Reshaping a minibinder against a transcriptional repressor

The starting design was a 72-residue minibinder that laid its beta strands against a transcriptional repressor from Verrucomicrobiota, or possibly a single domain of that protein. All structures and binding effects described here were predicted by computer, and none is an experimental result.

Target sequence: MKRNTKQGEVVLEVMRSAGRPLTPLEIHQLATQEIPRLGIATTYRHLKALSESNQVVGVDYPGQPPRYEWADGQDKVHFACRSCDKLFALDDTTEDIPPAQAPKGFKVQGFEVMLYGTCPECG

Starting binder sequence: QIDLEDLLDKGSQIVEIEPGSDIELQIWPQRIGGRIFFNVHAAYSPDVDEEEILRFLEENKLPILKLKFFRN

Co-folded model of the target and the binder:
Amino acid sequence: MKRNTKQGEVVLEVMRSAGRPLTPLEIHQLATQEIPRLGIATTYRHLKALSESNQVVGVDYPGQPPRYEWADGQDKVHFACRSCDKLFALDDTTEDIPPAQAPKGFKVQGFEVMLYGTCPECG
Amino acid sequence: QIDLEDLLDKGSQIVEIEPGSDIELQIWPQRIGGRIFFNVHAAYSPDVDEEEILRFLEENKLPILKLKFFRN
């Protein structure tokens, strides 16, 4: 655990600095800029540990590999670019978007917001 | 071991095949026509025999849609 503290800190800082959900492969590619010999399996292991400690959260992207982002305590609105498959975190949170009203008898426990389209680089 | 209930509940899981094996699997479900299939990205060190990964998946009887290997 202590032996890998720097590697875990680099993985976490990569995610914090990116400001958007990243795939494990993207995280590995960015982390190797600081730790060139970091193994890809080691990167996945750090993500598992960070997720289990709630320092990162998974972001589902249907039909695509799940992404991970820094857990800053807010339920963010996300944008999925259909051209490059990147996910982005928008400035809005789900608190800024009124939830749909459920019919009588339905008990809502939460909601998520994902926008789809073309990002500025692809547009 | 793969916890199917947890995987379906959380939408994805990173699984170590065995402690110390240096093999990590990212597994997530995908629903097609009312059936659930699983996508797998396997990350492993160069010393690993890929057949070990295939055997693990077969033993767990996961209906696999896509499988990709990422080797350091």
């Amino acid at each position: 655990m202590k032996r890998n503290t720097k590697q875990g800190e680099v993985v976490l800082e990569v995610m914090r600095s990116a400001g958007r959900p990243l795939t494990p492969l993207e995280i590995h590619q960015l982390a190797t800029q600081e730790i060139p010999r970091l193994g890809i399996a080691t990167t996945y292991r750090h993500l598992k540990a960070l997720s289990e400690s709630n320092q990162v959260v998974g972001v589902d992207y249907p039909g695509q590999p799940p992404r991970y982002e820094w857990a800053d305590g807010q339920d963010k609105v996300h944008f999925a670019c259909r051209s490059c498959d990147k996910l982005f975190a928008l400035d809005d949170t789900t608190e800024d978007i009124p939830p749909a009203q459920a019919p009588k008898g339905f008990k809502v426990q939460g909601f998520e917001v994902m926008l789809y389209g073309t990002c500025p680089e692809c547009g | 071991q793969i916890d199917l209930e947890d995987l379906l509940d959380k939408g994805s899981q990173i699984v170590e095949i065995e402690p110390g094996s240096d093999i990590e699997l990212q597994i997530w479900p995908q629903r097609i026509g009312g059936r659930i299939f699983f996508n797998v990205h396997a990350a492993y060190s160069p010393d690993v025999d890929e057949e070990e990964i295939l055997r693990f998946l077969e033993e767990n009887k996961l209906p696999i849609l896509k499988l990709k290997f990422f080797r350091n």

The binder covered a target helix running from Ile40 to Lys48, along with nearby Pro24, Leu25, Tyr68 and the loop from Gln64 to Pro66. The binder's Ile14, Glu24, Gln26 and Ala43 surrounded the target's Tyr44, while its Trp28 lay along the loop. Binder residues Asp22 and Glu24 formed salt bridges with the target's Arg45. Each mutant carried one substitution and was compared with the parent sequence, meaning the best design up to that point.

Q26E, on the binder's second strand, was predicted to bind worse. Gln26 had rested against the target's Pro24 and Tyr44 and made a hydrogen bond to the backbone of Pro66, whereas the mutant could not be placed reliably. Glutamate has nearly the same shape, so the likely problem was a negative charge in largely nonpolar surroundings.

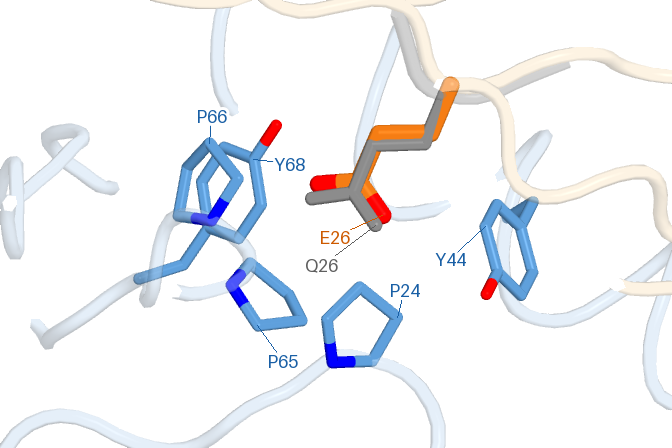
Q26E laid onto the parent's pose near Pro24, Tyr44 and Pro66, with the old side chain gray, the new one orange and target residues blue. Throughout, dashed lines are the polar contacts of just the one model drawn; the text goes by what most predictions agree on, which may be fewer bonds.

With E16R, on the first strand, computed binding fell sharply. Glu16 had only grazed the target's Arg45, yet the mutant had no dependable binding position. Swapping a negative charge for a larger, positive side chain may have been costly beside such a basic helix.

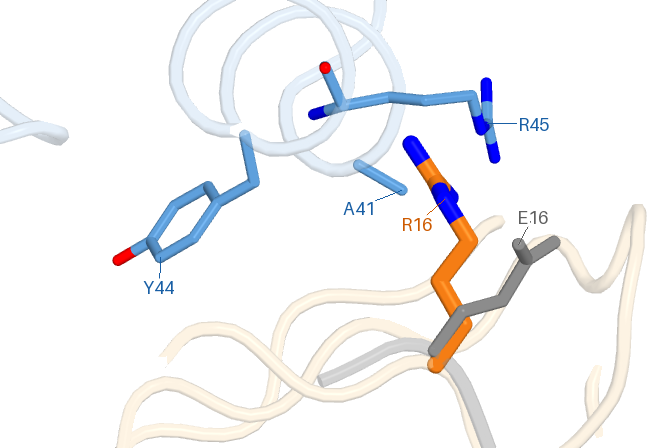
E16R superimposed on the parent's pose, with target residues Ala41, Tyr44 and Arg45.

I14M was expected to give a weaker binder. Ile14, also on the first strand, had nestled among the target's Tyr44, Leu47, Lys48 and Tyr68, and with methionine the pose became uncertain. Both residues are hydrophobic, but isoleucine's compact, branched shape suits a strand and probably fitted this patch more closely.

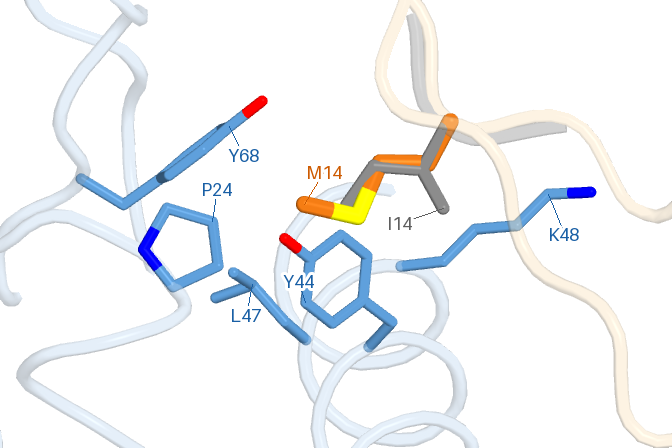
I14M among target residues Tyr44, Leu47, Lys48 and Tyr68.

W28T made the modelled interface deteriorate badly. From the second strand, Trp28 had covered the target's Gln64, Pro65 and Pro66, and the mutant found no convincing fit. Aromatic rings stack well against proline, and threonine was presumably too small to replace that surface.

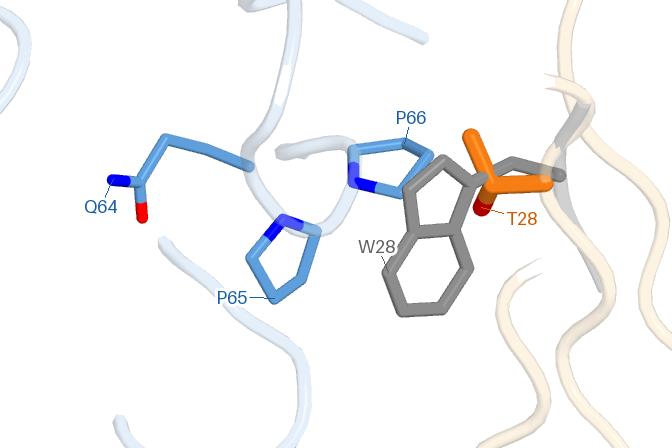
W28T overlaid on the parent's pose beside the target's Gln64, Pro65 and Pro66.

A43L, on the third strand, was predicted to bind much worse. The methyl group of Ala43 had sat against the target's Ile40 and Tyr44, but the leucine version could not be positioned with confidence. There was probably little room to spare here.

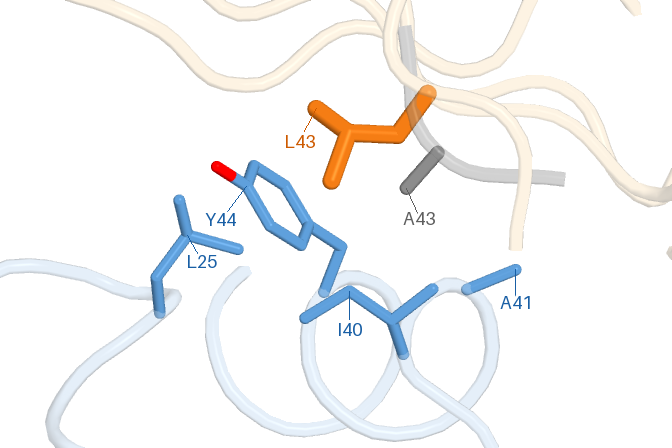
A43L with target residues Leu25, Ile40, Ala41 and Tyr44.

For E16W, computed binding dropped steeply. The glancing contact between Glu16 and the target's Arg45 gave way to an unresolved pose. Tryptophan is neutral, so charge repulsion could not explain this result, although added bulk or the missing negative charge could.

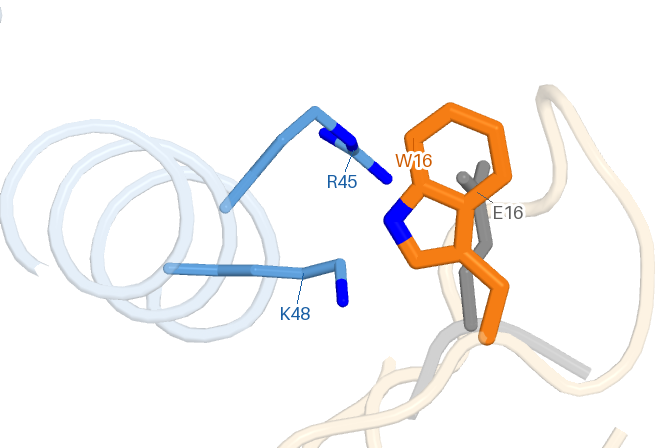
E16W near the target's Arg45 and Lys48.

K10R, in the binder's first helix, left predicted binding essentially unchanged. Lys10 had brushed the target's Asp60, and arginine brushed Ser51 instead. One long, positive side chain apparently served as well as another at this edge, and the parent sequence stayed the same.

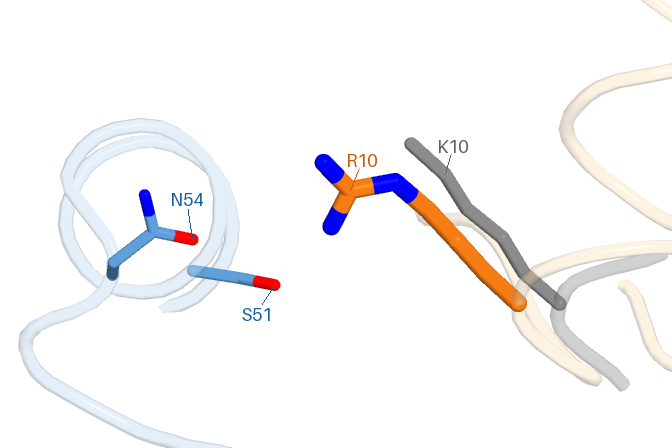
K10R with target residues Ser51 and Asn54.

I14F was expected to weaken binding. Where isoleucine had met the target's Tyr44, Leu47, Lys48 and Tyr68, phenylalanine left the binder without a well-defined position. Together with the methionine result, this suggested that shape mattered here as well as hydrophobicity.

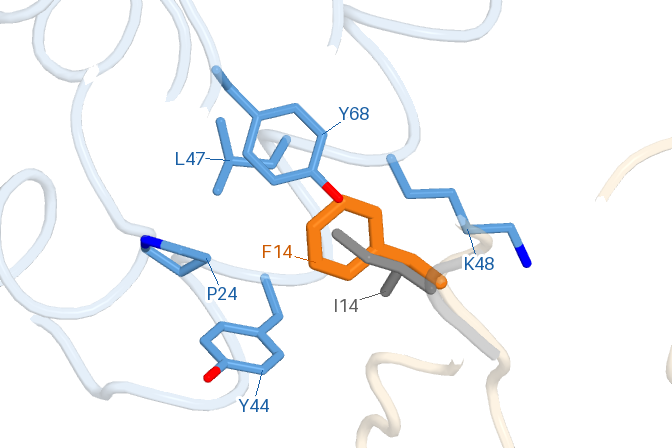
I14F beside the target's Tyr44, Leu47, Lys48 and Tyr68.

K10M sent computed binding far down, and no trustworthy pose emerged. The faint contact between Lys10 and the target's Asp60 hardly accounted for so large an effect. Since arginine had been tolerated, the positive charge may have mattered, either to the binder's own structure or to its approach to the target.

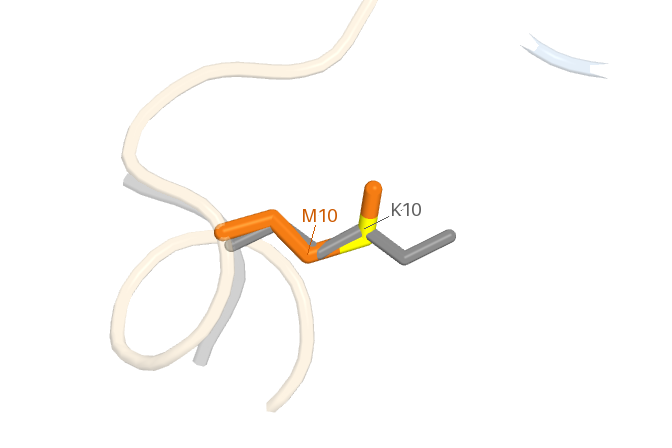
K10M laid onto the parent's pose, with no target residue close enough to be drawn.

Q13L was predicted to bind better. Neither glutamine nor leucine at this first-strand position touched the target consistently, so the contacts did not explain the gain. Leucine may have steadied the strand carrying Ile14. This mutant became the parent sequence.

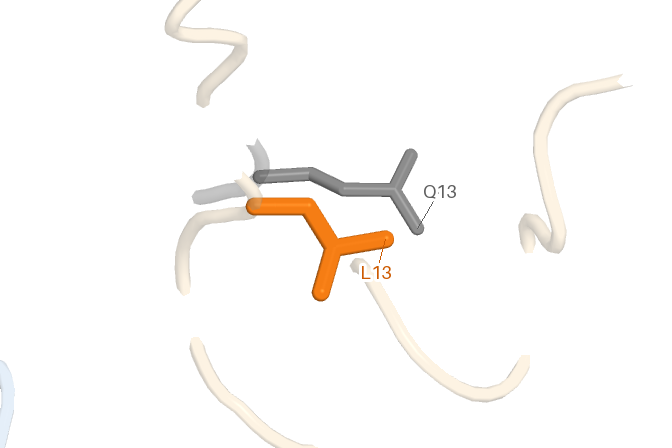
Q13L, with no target residue near enough to show.

A43V was expected to make a far weaker binder. Alanine's fit against the target's Ile40 and Tyr44 was replaced by an uncertain pose. Valine is ordinarily comfortable in a strand, so this result, like the leucine one, pointed to a tight limit on size.

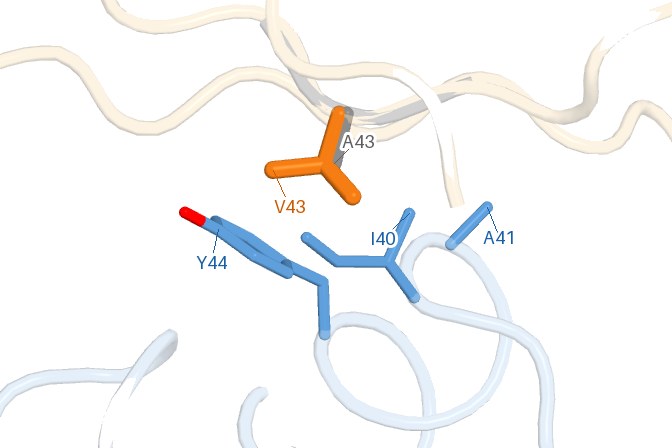
A43V superimposed on the parent's pose, with target residues Ile40, Ala41 and Tyr44.

With E24F, on the second strand, the modelled interface improved greatly. Glu24 had lain against the target's Ala41, Tyr44 and Arg45, forming a salt bridge with the arginine. Phenylalanine gave up that bridge but kept the same neighbours and also reached Lys48, while the binder's Ile14 lost contact with Tyr44. Arginine and lysine have long hydrocarbon stems, and covering them and the tyrosine with a flat ring was probably worth more than the charge pair. E24F joined Q13L in the parent sequence.

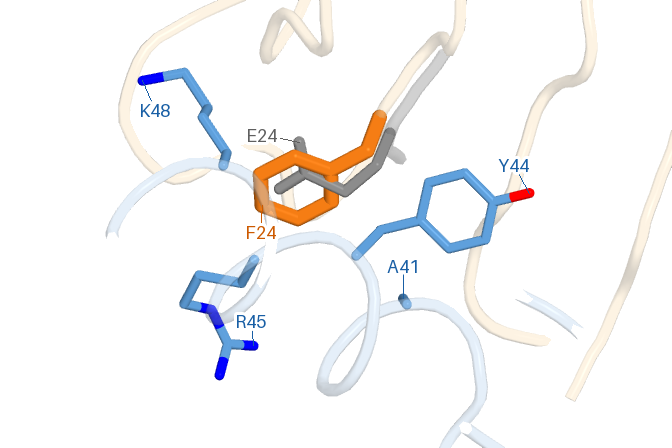
E24F against the target's Ala41, Tyr44, Arg45 and Lys48.

E16Y lowered computed binding by a large margin. In this parent, Glu16 only skimmed the target's Lys48, and tyrosine pressed against it more fully. However, the binder's Asp22 lost its salt bridge to Arg45, and its Asn72 lost a hydrogen bond to the backbone of the target's Ile40. The local gain seemed to come at the cost of the wider fit. Like arginine and tryptophan, tyrosine both added bulk and removed the negative charge, so the two effects could not be separated.

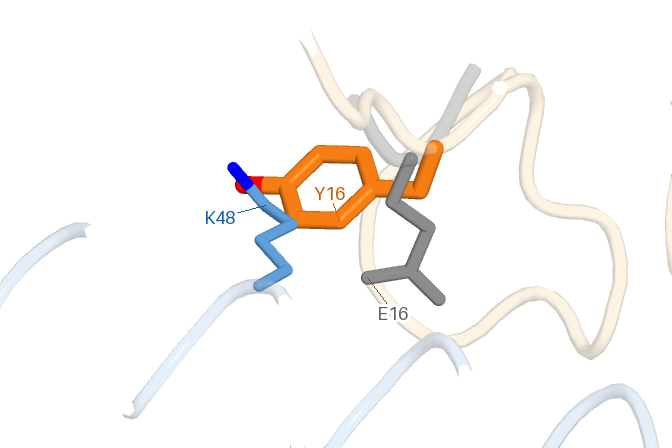
E16Y next to the target's Lys48.

Q26Y was predicted to bind worse. Gln26 now contacted the target's Pro24 and Tyr68, with hydrogen bonds to Tyr68 and the Pro66 backbone. Tyrosine kept the backbone bond and added packing with Tyr44 and Pro66, but dropped the bond to Tyr68. Elsewhere, the binder's Phe70 picked up the target's Ile40, while its His41 came away from Pro65. The large ring may have nudged the binder into a less favorable position.

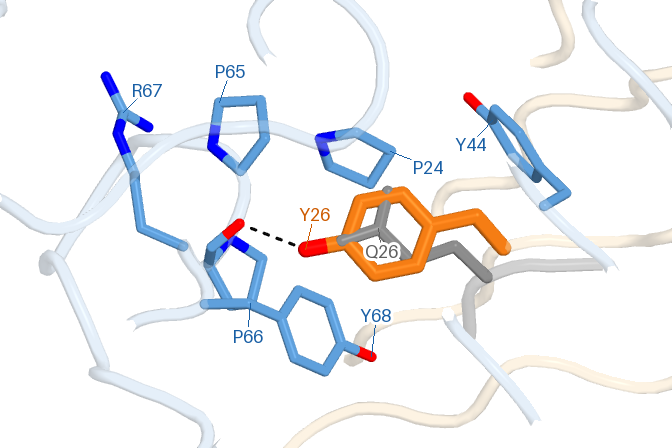
Q26Y among target residues Pro24, Tyr44, Pro66 and Tyr68.

D22W, in a binder loop, caused the modelled interface to deteriorate markedly. Aspartate's salt bridge with the target's Arg45 was exchanged for tryptophan packing against Ile40, and the binder's Asn72 lost its hydrogen bond to the Ile40 backbone. With the Glu24 bridge already gone, this charge pair may have been especially useful in holding the binder's edge in place.

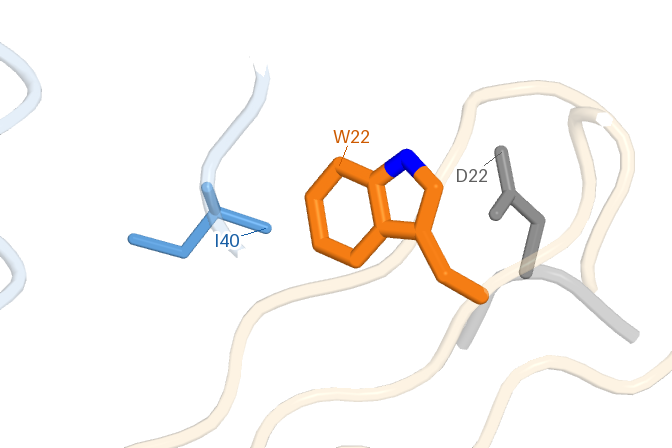
D22W near the target's Ile40, with the old binder laid onto the new pose.

Q26L was expected to be a stronger binder. Leucine gave up glutamine's hydrogen bonds to the target's Tyr68 and Pro66 backbone, and instead packed against Pro24, Pro66 and Tyr68. The binder's Trp28 also gained contact with Gln64, including a hydrogen bond to its backbone. Given the glutamate and tyrosine results, this ring-lined site seemed best suited to a nonpolar side chain of moderate size. The substitution was kept.

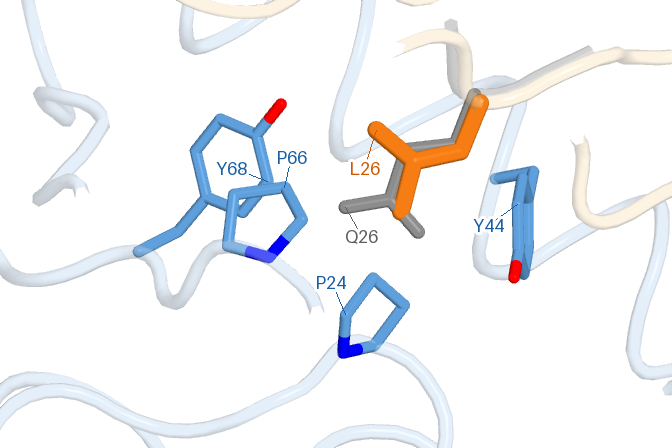
Q26L with target residues Pro24, Tyr44, Pro66 and Tyr68.

The best design overall combined Q13L, E24F and Q26L. It was predicted to bind far better than the starting design, with a confidently modelled interface.

Final binder sequence: QIDLEDLLDKGSLIVEIEPGSDIFLLIWPQRIGGRIFFNVHAAYSPDVDEEEILRFLEENKLPILKLKFFRN

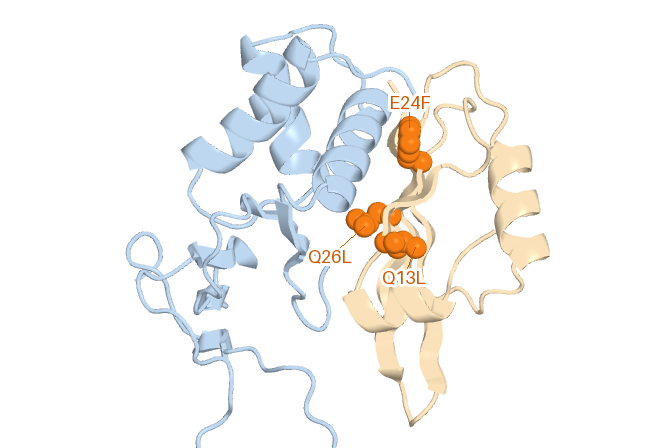
The whole final complex, with the target pale blue, the binder pale orange and the side chains that differ from the start as orange spheres.

For this target, the predictions favored a closely fitted, mostly nonpolar binder face. They preferred an aromatic ring at binder position 24 over the target's Ala41, Tyr44, Arg45 and Lys48, leucine at 26 among Pro24, Pro66 and Tyr68, and tryptophan at 28 along the Gln64 to Pro66 loop. Isoleucine suited position 14 against Leu47, Lys48 and Tyr68, and position 43 did best with a small alanine facing Ile40 and Tyr44. Around that core, they favored the binder's Asp22 paired with the target's Arg45, glutamate at 16, a positive residue at 10 and, without any steady target contact, leucine at 13.

The predictions argued against enlarging positions 14, 16, 22 or 43, shrinking 28, removing the charge at 10, or putting a negative charge or large ring at 26. Extra packing was not enough on its own, and it tended to be unfavorable when the binder lost established contacts such as the Asp22 salt bridge or the Asn72 hydrogen bond.